Single mutations in a nanobody against a DUF2158 domain-containing protein from Beijerinckiaceae

The most distinctive residue of this site was an aspartate in an acidic loop of the target, which the starting nanobody held through arginines and through its own backbone. The target was a DUF2158 domain-containing protein from Beijerinckiaceae, and the binder was a single-domain antibody (VHH). Every structure here was computed, and the verdicts on binding came from predicted interface scores, not from measured affinities. Residues were numbered sequentially along each chain as shown, not by an antibody scheme.

Target sequence: MSFEAGDIVQLKSGGPAMTVSGSSAEGIHCLWFAEISGEVKSAVIPPICLELIVLDDDEDLDDEEIEDDEPLPISSGRRRRQ
Starting nanobody sequence: QVQLQESGGGLVQPGGSLRLSCAASGRSISGWEVSWFRQAPGKEREFVAVATLSYGVTFYADSVQGRFTVSRDDAKNTVYLQMNSLKPEDTAVYYCAILRRRGPGRYSRYWGQGTQVTVSS

Predicted complex (target, then binder):
Amino acid sequence: MSFEAGDIVQLKSGGPAMTVSGSSAEGIHCLWFAEISGEVKSAVIPPICLELIVLDDDEDLDDEEIEDDEPLPISSGRRRRQ
Amino acid sequence: QVQLQESGGGLVQPGGSLRLSCAASGRSISGWEVSWFRQAPGKEREFVAVATLSYGVTFYADSVQGRFTVSRDDAKNTVYLQMNSLKPEDTAVYYCAILRRRGPGRYSRYWGQGTQVTVSS
Repeated sequence: MSFEAGDIVQLKSGGPAMTVSGSSAEGIHCLWFAEISGEVKSAVIPPICLELIVLDDDEDLDDEEIEDDEPLPISSGRRRRQ
Repeated sequence: QVQLQESGGGLVQPGGSLRLSCAASGRSISGWEVSWFRQAPGKEREFVAVATLSYGVTFYADSVQGRFTVSRDDAKNTVYLQMNSLKPEDTAVYYCAILRRRGPGRYSRYWGQGTQVTVSS
């Protein structure tokens, strides 16, 4: 199973959506926004534990978005530090 | 449909600075997550920086922490990467990318075409 930087993934066991930042011999490097702490967190995760979140293909569809949808889990925490 | 156009790349000496721009068109990117990635010849693409949906929350790869700053100007629908203290190892094509949440569990990602940064010693 192959992942590259920019992919959106999640643990097969469940959890927040994460962004792949890169890879190393230790595993896949992942980032996510932890709303409780208000911080971007990172972890190195074995590839076997991850699955891709399938991205919508917006380029080939006659689909218009006039306003933003609900914020994303990895960056949806607004003013959480307040 | 969103289109991204990077600019500001070029040739610079070690220790120099560049400011990359990523202009979005088609619709406002206010409230969307914006990231920078880079890819050197013969290497895999790697993460550089992210400005999360929560303005004021940014995160950087260890290799650029303290040298690069990501920012955004929503009035111009543009994202920036200020790169200071540049090193030869920063030589790469830099890509702007945005992440749009279309609904629960539904995401779209848009990529720019890239801009070349060359730091020559």

The aspartate was D56 of the target. In the starting model, R102 and R106 in the binder's CDR3 formed salt bridges with it, and Y107 bonded to it backbone to backbone. Beside this acidic loop lay a less polar surface. There, target residues I8, L31, F33 and V40 met L99 of CDR3, F47 of the framework, and V57 and F59 of CDR2. At the edge nearest the start of the target chain, framework residue R45 paired with E4, while F37 and W111 rested against G6. Mutations were tried one after another, each on the best design so far.

The first mutant carried R to L at position 100, in CDR3. The arginine had lain against target residue E65 and formed a salt bridge with it. Were the binder to take on this mutation, the predicted result would be a loss of binding, so the starting design was kept. The model gave no reliable placement for the new leucine. Leucine has no charge to offer E65, which may account for part of the loss, but the contacts could not settle the matter.

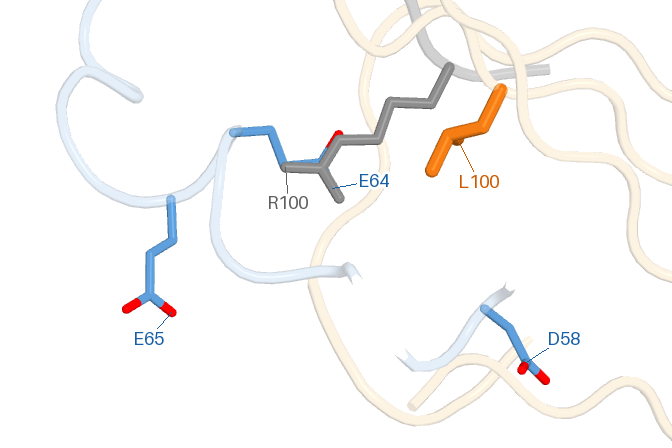
R to L at position 100, with the old side chain in gray, the new one in orange and target residues D58, E64 and E65 in blue. Dashes in these pictures mark polar contacts in a single prediction; the description keeps to bonds found in a majority of the models.

The next mutant carried S to W at position 54, in CDR2. The serine had only grazed F33 of the target. The S54W variant showed far poorer predicted binding, and it was set aside. Its interface could not be modelled with confidence, so no new contact can be named for the tryptophan. Tryptophan is much larger than serine, and its bulk was perhaps hard to accommodate here.

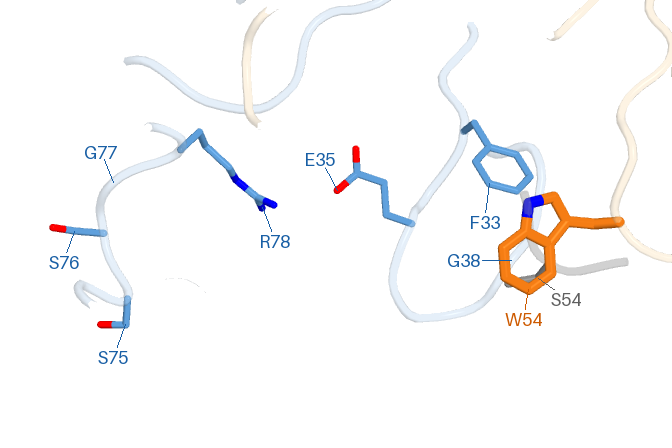
S to W at position 54, with target residues F33, E35, G38, S75, S76, G77 and R78.

At position 109, near the end of CDR3, R was replaced by Q. The arginine side chain had hydrogen-bonded to the backbone of G6 on the target and rested against the same residue. The complex formed by the target and the binder bearing this mutation was predicted to be tighter than with the best design so far, and R109Q was carried forward. The glutamine kept the hydrogen bond to the G6 backbone and now lay against L55 of the target. A likely reason is that glutamine keeps the polar group while bringing no charge to the apolar L55.

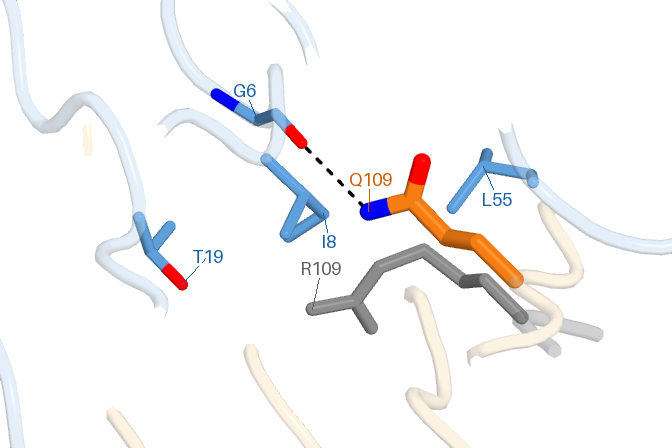
R to Q at position 109, with target residues G6, I8, T19 and L55.

Position 100 was then changed from R to Y. In the best design so far this arginine no longer paired with E65 and made only slight contact with D63 of the target. Quick pass on R100Y: it seemed neutral for predicted binding, and the best design so far was unchanged. The tyrosine made no lasting contact with the target. The arginine had been contributing little in this model, which may be why its charge could be given up without a visible penalty.

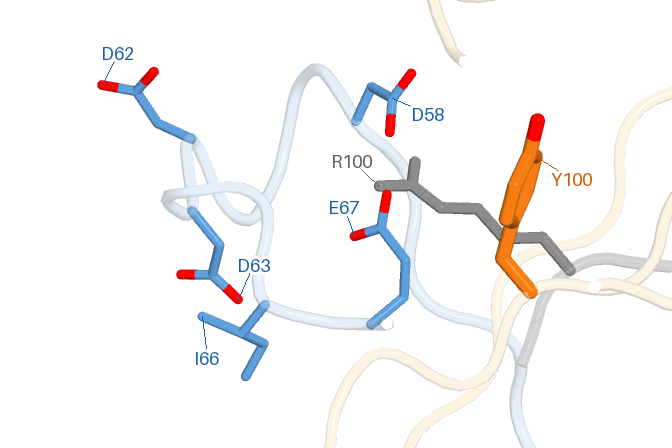
R to Y at position 100, with target residues D58, D62, D63, I66 and E67.

The next mutation returned to position 109, changing Q to L. The glutamine was hydrogen-bonded to the backbone of G6 and in contact with L55. Were the binder to take on this mutation, the expected result would be poorer binding, so Q109 stayed. The leucine touched both I8 and L55 of the target but gave up the hydrogen bond to G6. The binder also shifted: V57 gained contact with E39, while F47 lost its backbone-to-backbone bond with S21 and S54 came away from F33. The loss probably owed something to leucine's inability to form a side-chain hydrogen bond, which its added apolar contact did not offset.

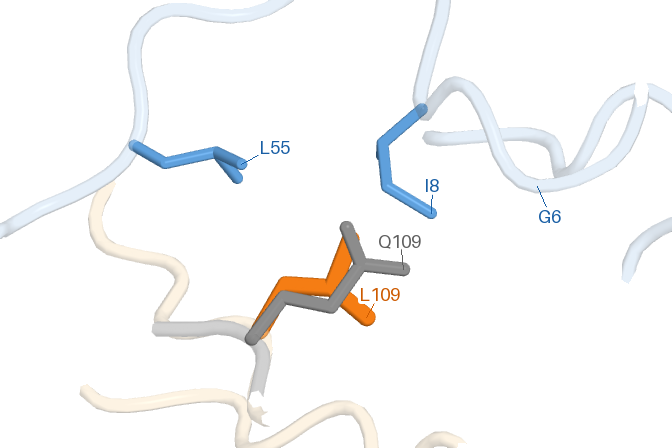
Q to L at position 109, with target residues G6, I8 and L55.

In the following mutant, Y became Q at position 107, in CDR3. The tyrosine had rested against A17 and I53 of the target, while its backbone bonded to that of D56. The Y107Q variant showed poorer predicted binding and was not kept. The backbone bond to D56 survived, but the contacts with A17 and I53 disappeared. The pose shifted, and R102 no longer lay against D56. Glutamine lacks the aromatic ring that had covered A17 and I53, and this is the likeliest reason for the loss.

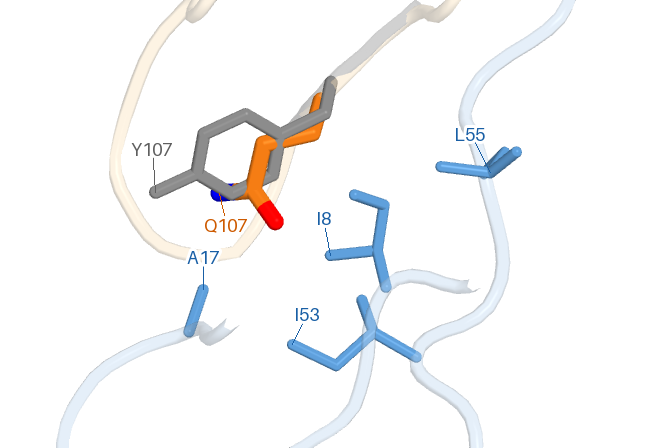
Y to Q at position 107, with target residues I8, A17, I53 and L55.

The neighbouring CDR3 position, 108, was changed from S to R. The serine side chain had hydrogen-bonded to the backbone of D56. The complex formed by the target and the binder bearing this mutation was predicted to be looser than with the best design so far, which was therefore retained. Yet the arginine kept the bond to the D56 backbone, added one to the backbone of D58, and rested against D56. The pose shifted as well. The listed contacts do not explain the poorer result, and they show that adding positive charge beside an acidic loop was no guarantee of a gain.

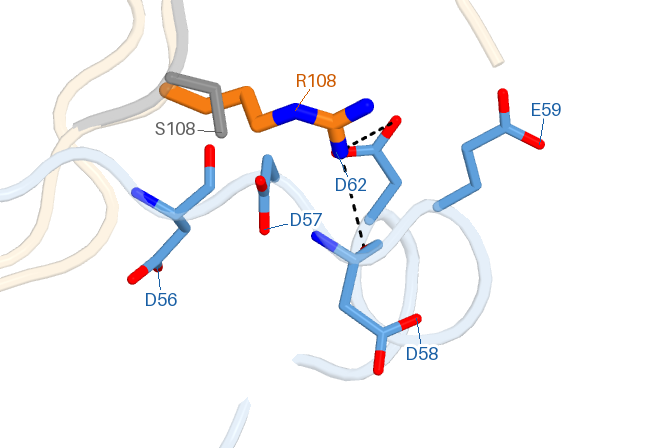
S to R at position 108, with target residues D56, D57, D58, E59 and D62.

Position 100 was tested again, this time with R to P. As before, the arginine only brushed D63 of the target. Quick pass on R100P: it seemed to hurt predicted binding badly, and R100 was kept. The proline could not be placed with confidence against the target. Proline restricts the backbone in a way that tyrosine does not, so a disturbed CDR3 loop is a plausible cause, though the model does not demonstrate it.

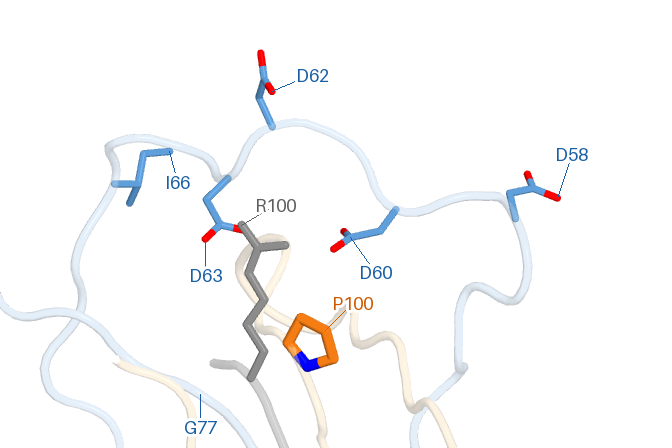
R to P at position 100, with target residues D58, D60, D62, D63, I66 and G77.

Another mutant changed Y to N at position 107. The tyrosine again covered A17 and I53 and held D56 through its backbone. Were the binder to take on this mutation, the predicted result would be a loss of binding, and the tyrosine stayed. The asparagine kept the backbone bond to D56 but not the contacts with A17 and I53. As the pose shifted, the R101 side chain gained a hydrogen bond to the backbone of A17, while S54 lost F33 and R102 lost its packing on D56. As with glutamine at this position, the missing aromatic ring is the likely reason.

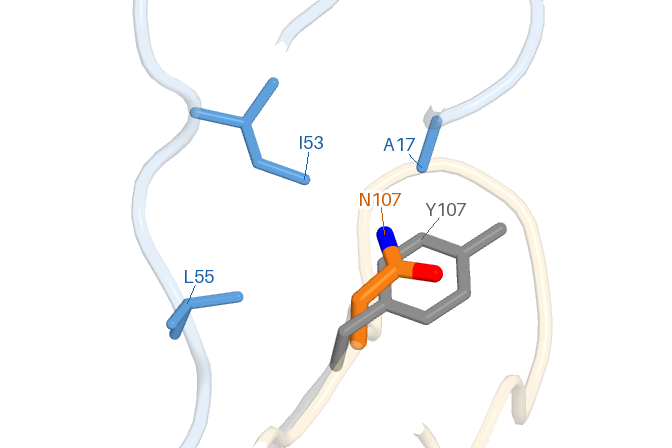
Y to N at position 107, with target residues A17, I53 and L55.

At position 99, in CDR3, L was replaced by F. The leucine had been in contact with I8, a strand residue of the target. The L99F variant showed essentially unchanged predicted binding, and leucine remained in the best design so far. Phenylalanine also rested against I8. The pose shifted, and R102 lost both its packing and its salt bridge with D56. Both side chains are apolar and both met I8, which may be why the swap was tolerated. How the lost salt bridge was offset is not clear from the contacts.

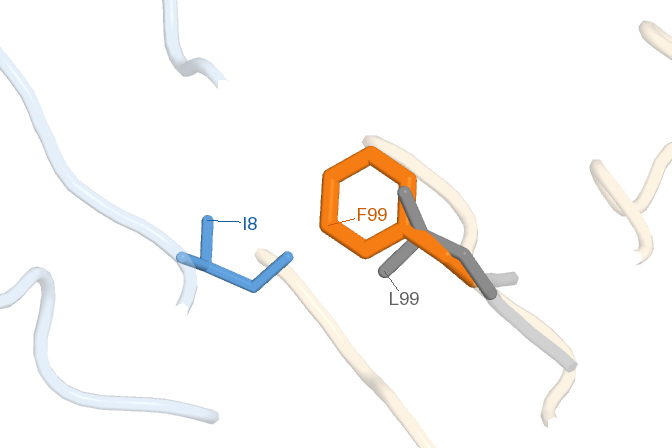
L to F at position 99, with target residue I8.

The next mutation was R to N at position 102, also in CDR3. The arginine had packed on D56 and D62 of the target and formed a salt bridge with D56. The complex formed by the target and the binder bearing this mutation was predicted to be no different from the best design so far, so the arginine was kept. After a shift in pose, the asparagine made a hydrogen bond to D56. A polar link to that aspartate was therefore retained without the charge, which may have been enough to hold the prediction level.

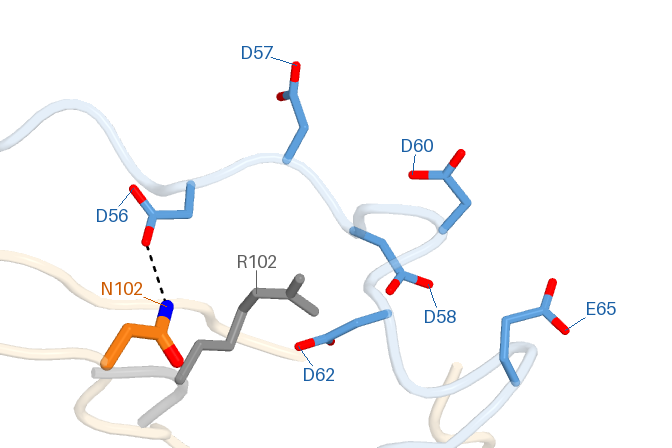
R to N at position 102, with target residues D56, D57, D58, D60, D62 and E65.

In CDR1, R was changed to K at position 27. The arginine had lain against D63 of the target and formed a salt bridge with it. Quick pass on R27K: it seemed neutral for predicted binding, and the best design so far stood. The lysine made no steady contact with the target, although it carries the same positive charge. The D63 contact made from this position therefore appeared to add little to the prediction.

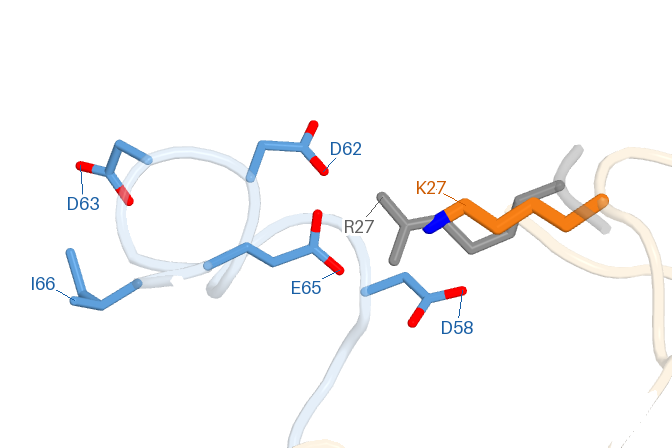
R to K at position 27, with target residues D58, D62, D63, E65 and I66.

The following mutant carried T to V at position 52, in CDR2. The threonine had rested against F33 of the target. Were the binder to take on this mutation, the predicted result would be an improvement in binding, and T52V was carried forward alongside R109Q. The valine kept the contact with F33. With a shift in pose, Y55 also came to rest on F33, while S54 left it and F47 lost its backbone-to-backbone bond with S21. Valine is less polar than threonine, and so probably suits the aromatic surface of F33 better.

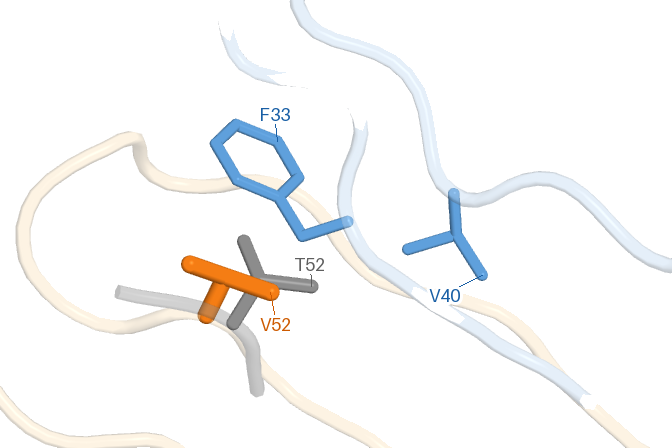
T to V at position 52, with target residues F33 and V40.

Y was then changed to L at position 55, also in CDR2. The tyrosine was in contact with F33 of the target. The Y55L variant showed poorer predicted binding, and the tyrosine was retained. The leucine still touched F33, and the shifted pose brought new contacts: E33 of the binder hydrogen-bonded to T19, V50 packed on V40 and V57 reached E39. These did not make up for the change. Loss of the aromatic ring facing F33 is a reasonable inference, as leucine is apolar but not aromatic.

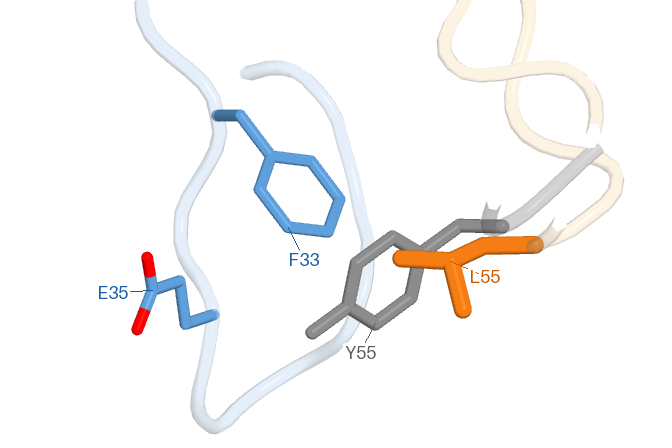
Y to L at position 55, with target residues F33 and E35.

At position 50, at the start of CDR2, V was replaced by P. The valine had made only marginal contact with V40 of the target. The complex formed by the target and the binder bearing this mutation was predicted to be far looser than with the best design so far, and valine was kept. The proline had no lasting contact with the target, the pose shifted, and V57 lost F33. The direct contact given up was slight, so the damage more likely came through proline's rigidity.

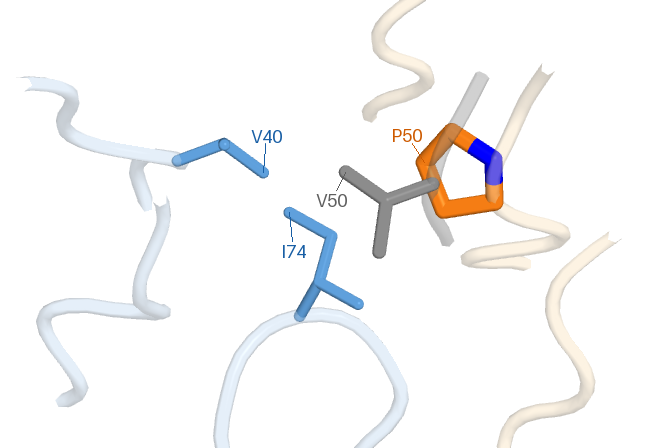
V to P at position 50, with target residues V40 and I74.

Position 99 was changed once more, from L to M. The leucine rested against I8 of the target. Quick pass on L99M: it seemed to hurt predicted binding, and leucine stayed. The pose shifted and the methionine had only a light touch on I8. The weakened apolar contact is the probable reason, in keeping with phenylalanine, which had held I8 and cost nothing visible.

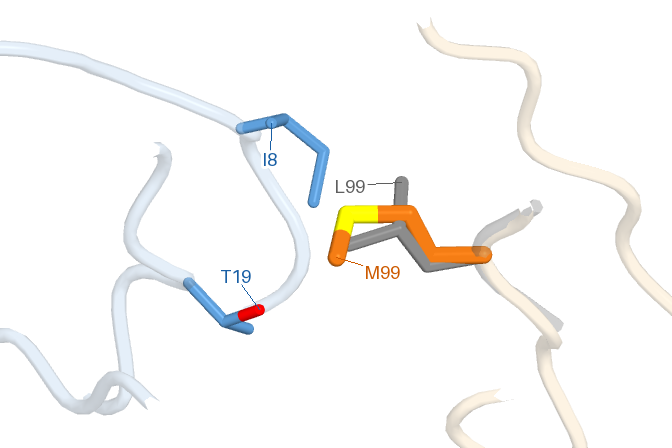
L to M at position 99, with target residues I8 and T19.

In CDR1, S became T at position 28. The serine made no steady contact with the target. Were the binder to take on this mutation, the predicted result would be no change in binding, so the best design so far was left as it was. The threonine did not engage the target either. A small polar residue had replaced another away from the contact surface, which fits the flat result.

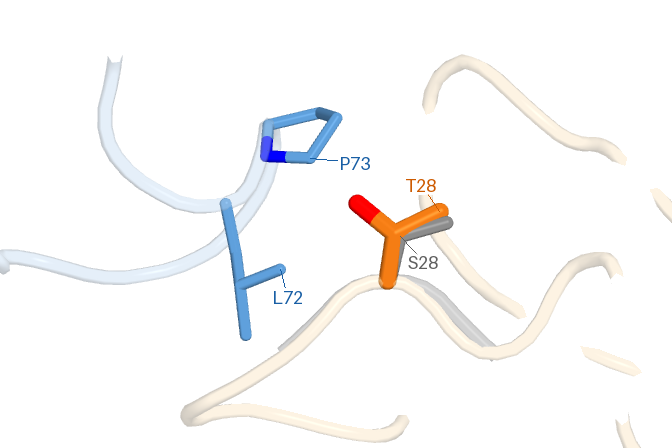
S to T at position 28, with the old binder laid onto the new pose and target residues L72 and P73.

The overall best design was therefore the starting nanobody with R109Q and T52V. It was predicted to bind far better than the start, although its modelled interface was only moderately confident.

Final nanobody sequence: QVQLQESGGGLVQPGGSLRLSCAASGRSISGWEVSWFRQAPGKEREFVAVAVLSYGVTFYADSVQGRFTVSRDDAKNTVYLQMNSLKPEDTAVYYCAILRRRGPGRYSQYWGQGTQVTVSS

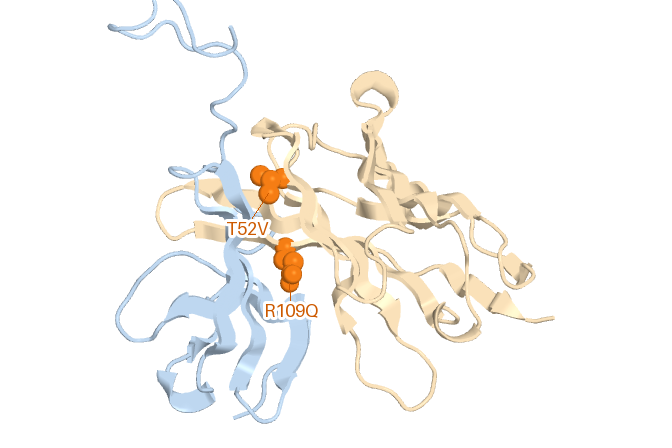
The whole final complex, with the target in pale blue, the binder in pale orange and the side chains that differ from the start as orange spheres.

Taken together, the predictions favored a binder that covers the target's apolar strand surface with well-fitted apolar and aromatic side chains while holding the acidic loop around D56. In CDR2, valine at 52 and tyrosine at 55 were favored against F33; leucine at 55 was not an adequate substitute. In CDR3, leucine at 99 served I8, with phenylalanine tolerated and methionine disfavored. Position 107 called for an aromatic residue over A17 and I53, since glutamine and asparagine both did worse despite keeping the backbone bond to D56. Position 109 favored glutamine, which is uncharged yet can hydrogen-bond to the G6 backbone; arginine and leucine each ranked lower.

Charge deserved more caution. R102 and R106 both paired with D56 in the final model, but asparagine at 102 was tolerated, R106 was never varied, and lysine at 27 cost nothing visible. At 108, the predictions favored a small serine over arginine. At 100, tyrosine was tolerated once R109Q was in place, whereas leucine had ranked worse in the starting design, so the need for arginine there remains uncertain. The clearest things to avoid were proline at 50 or 100 and tryptophan at 54. Framework residues F37, R45, F47 and W111, along with V57 and F59 of CDR2, also touched the target in the final model, but they were not mutated, so their importance rests on modelled contacts alone.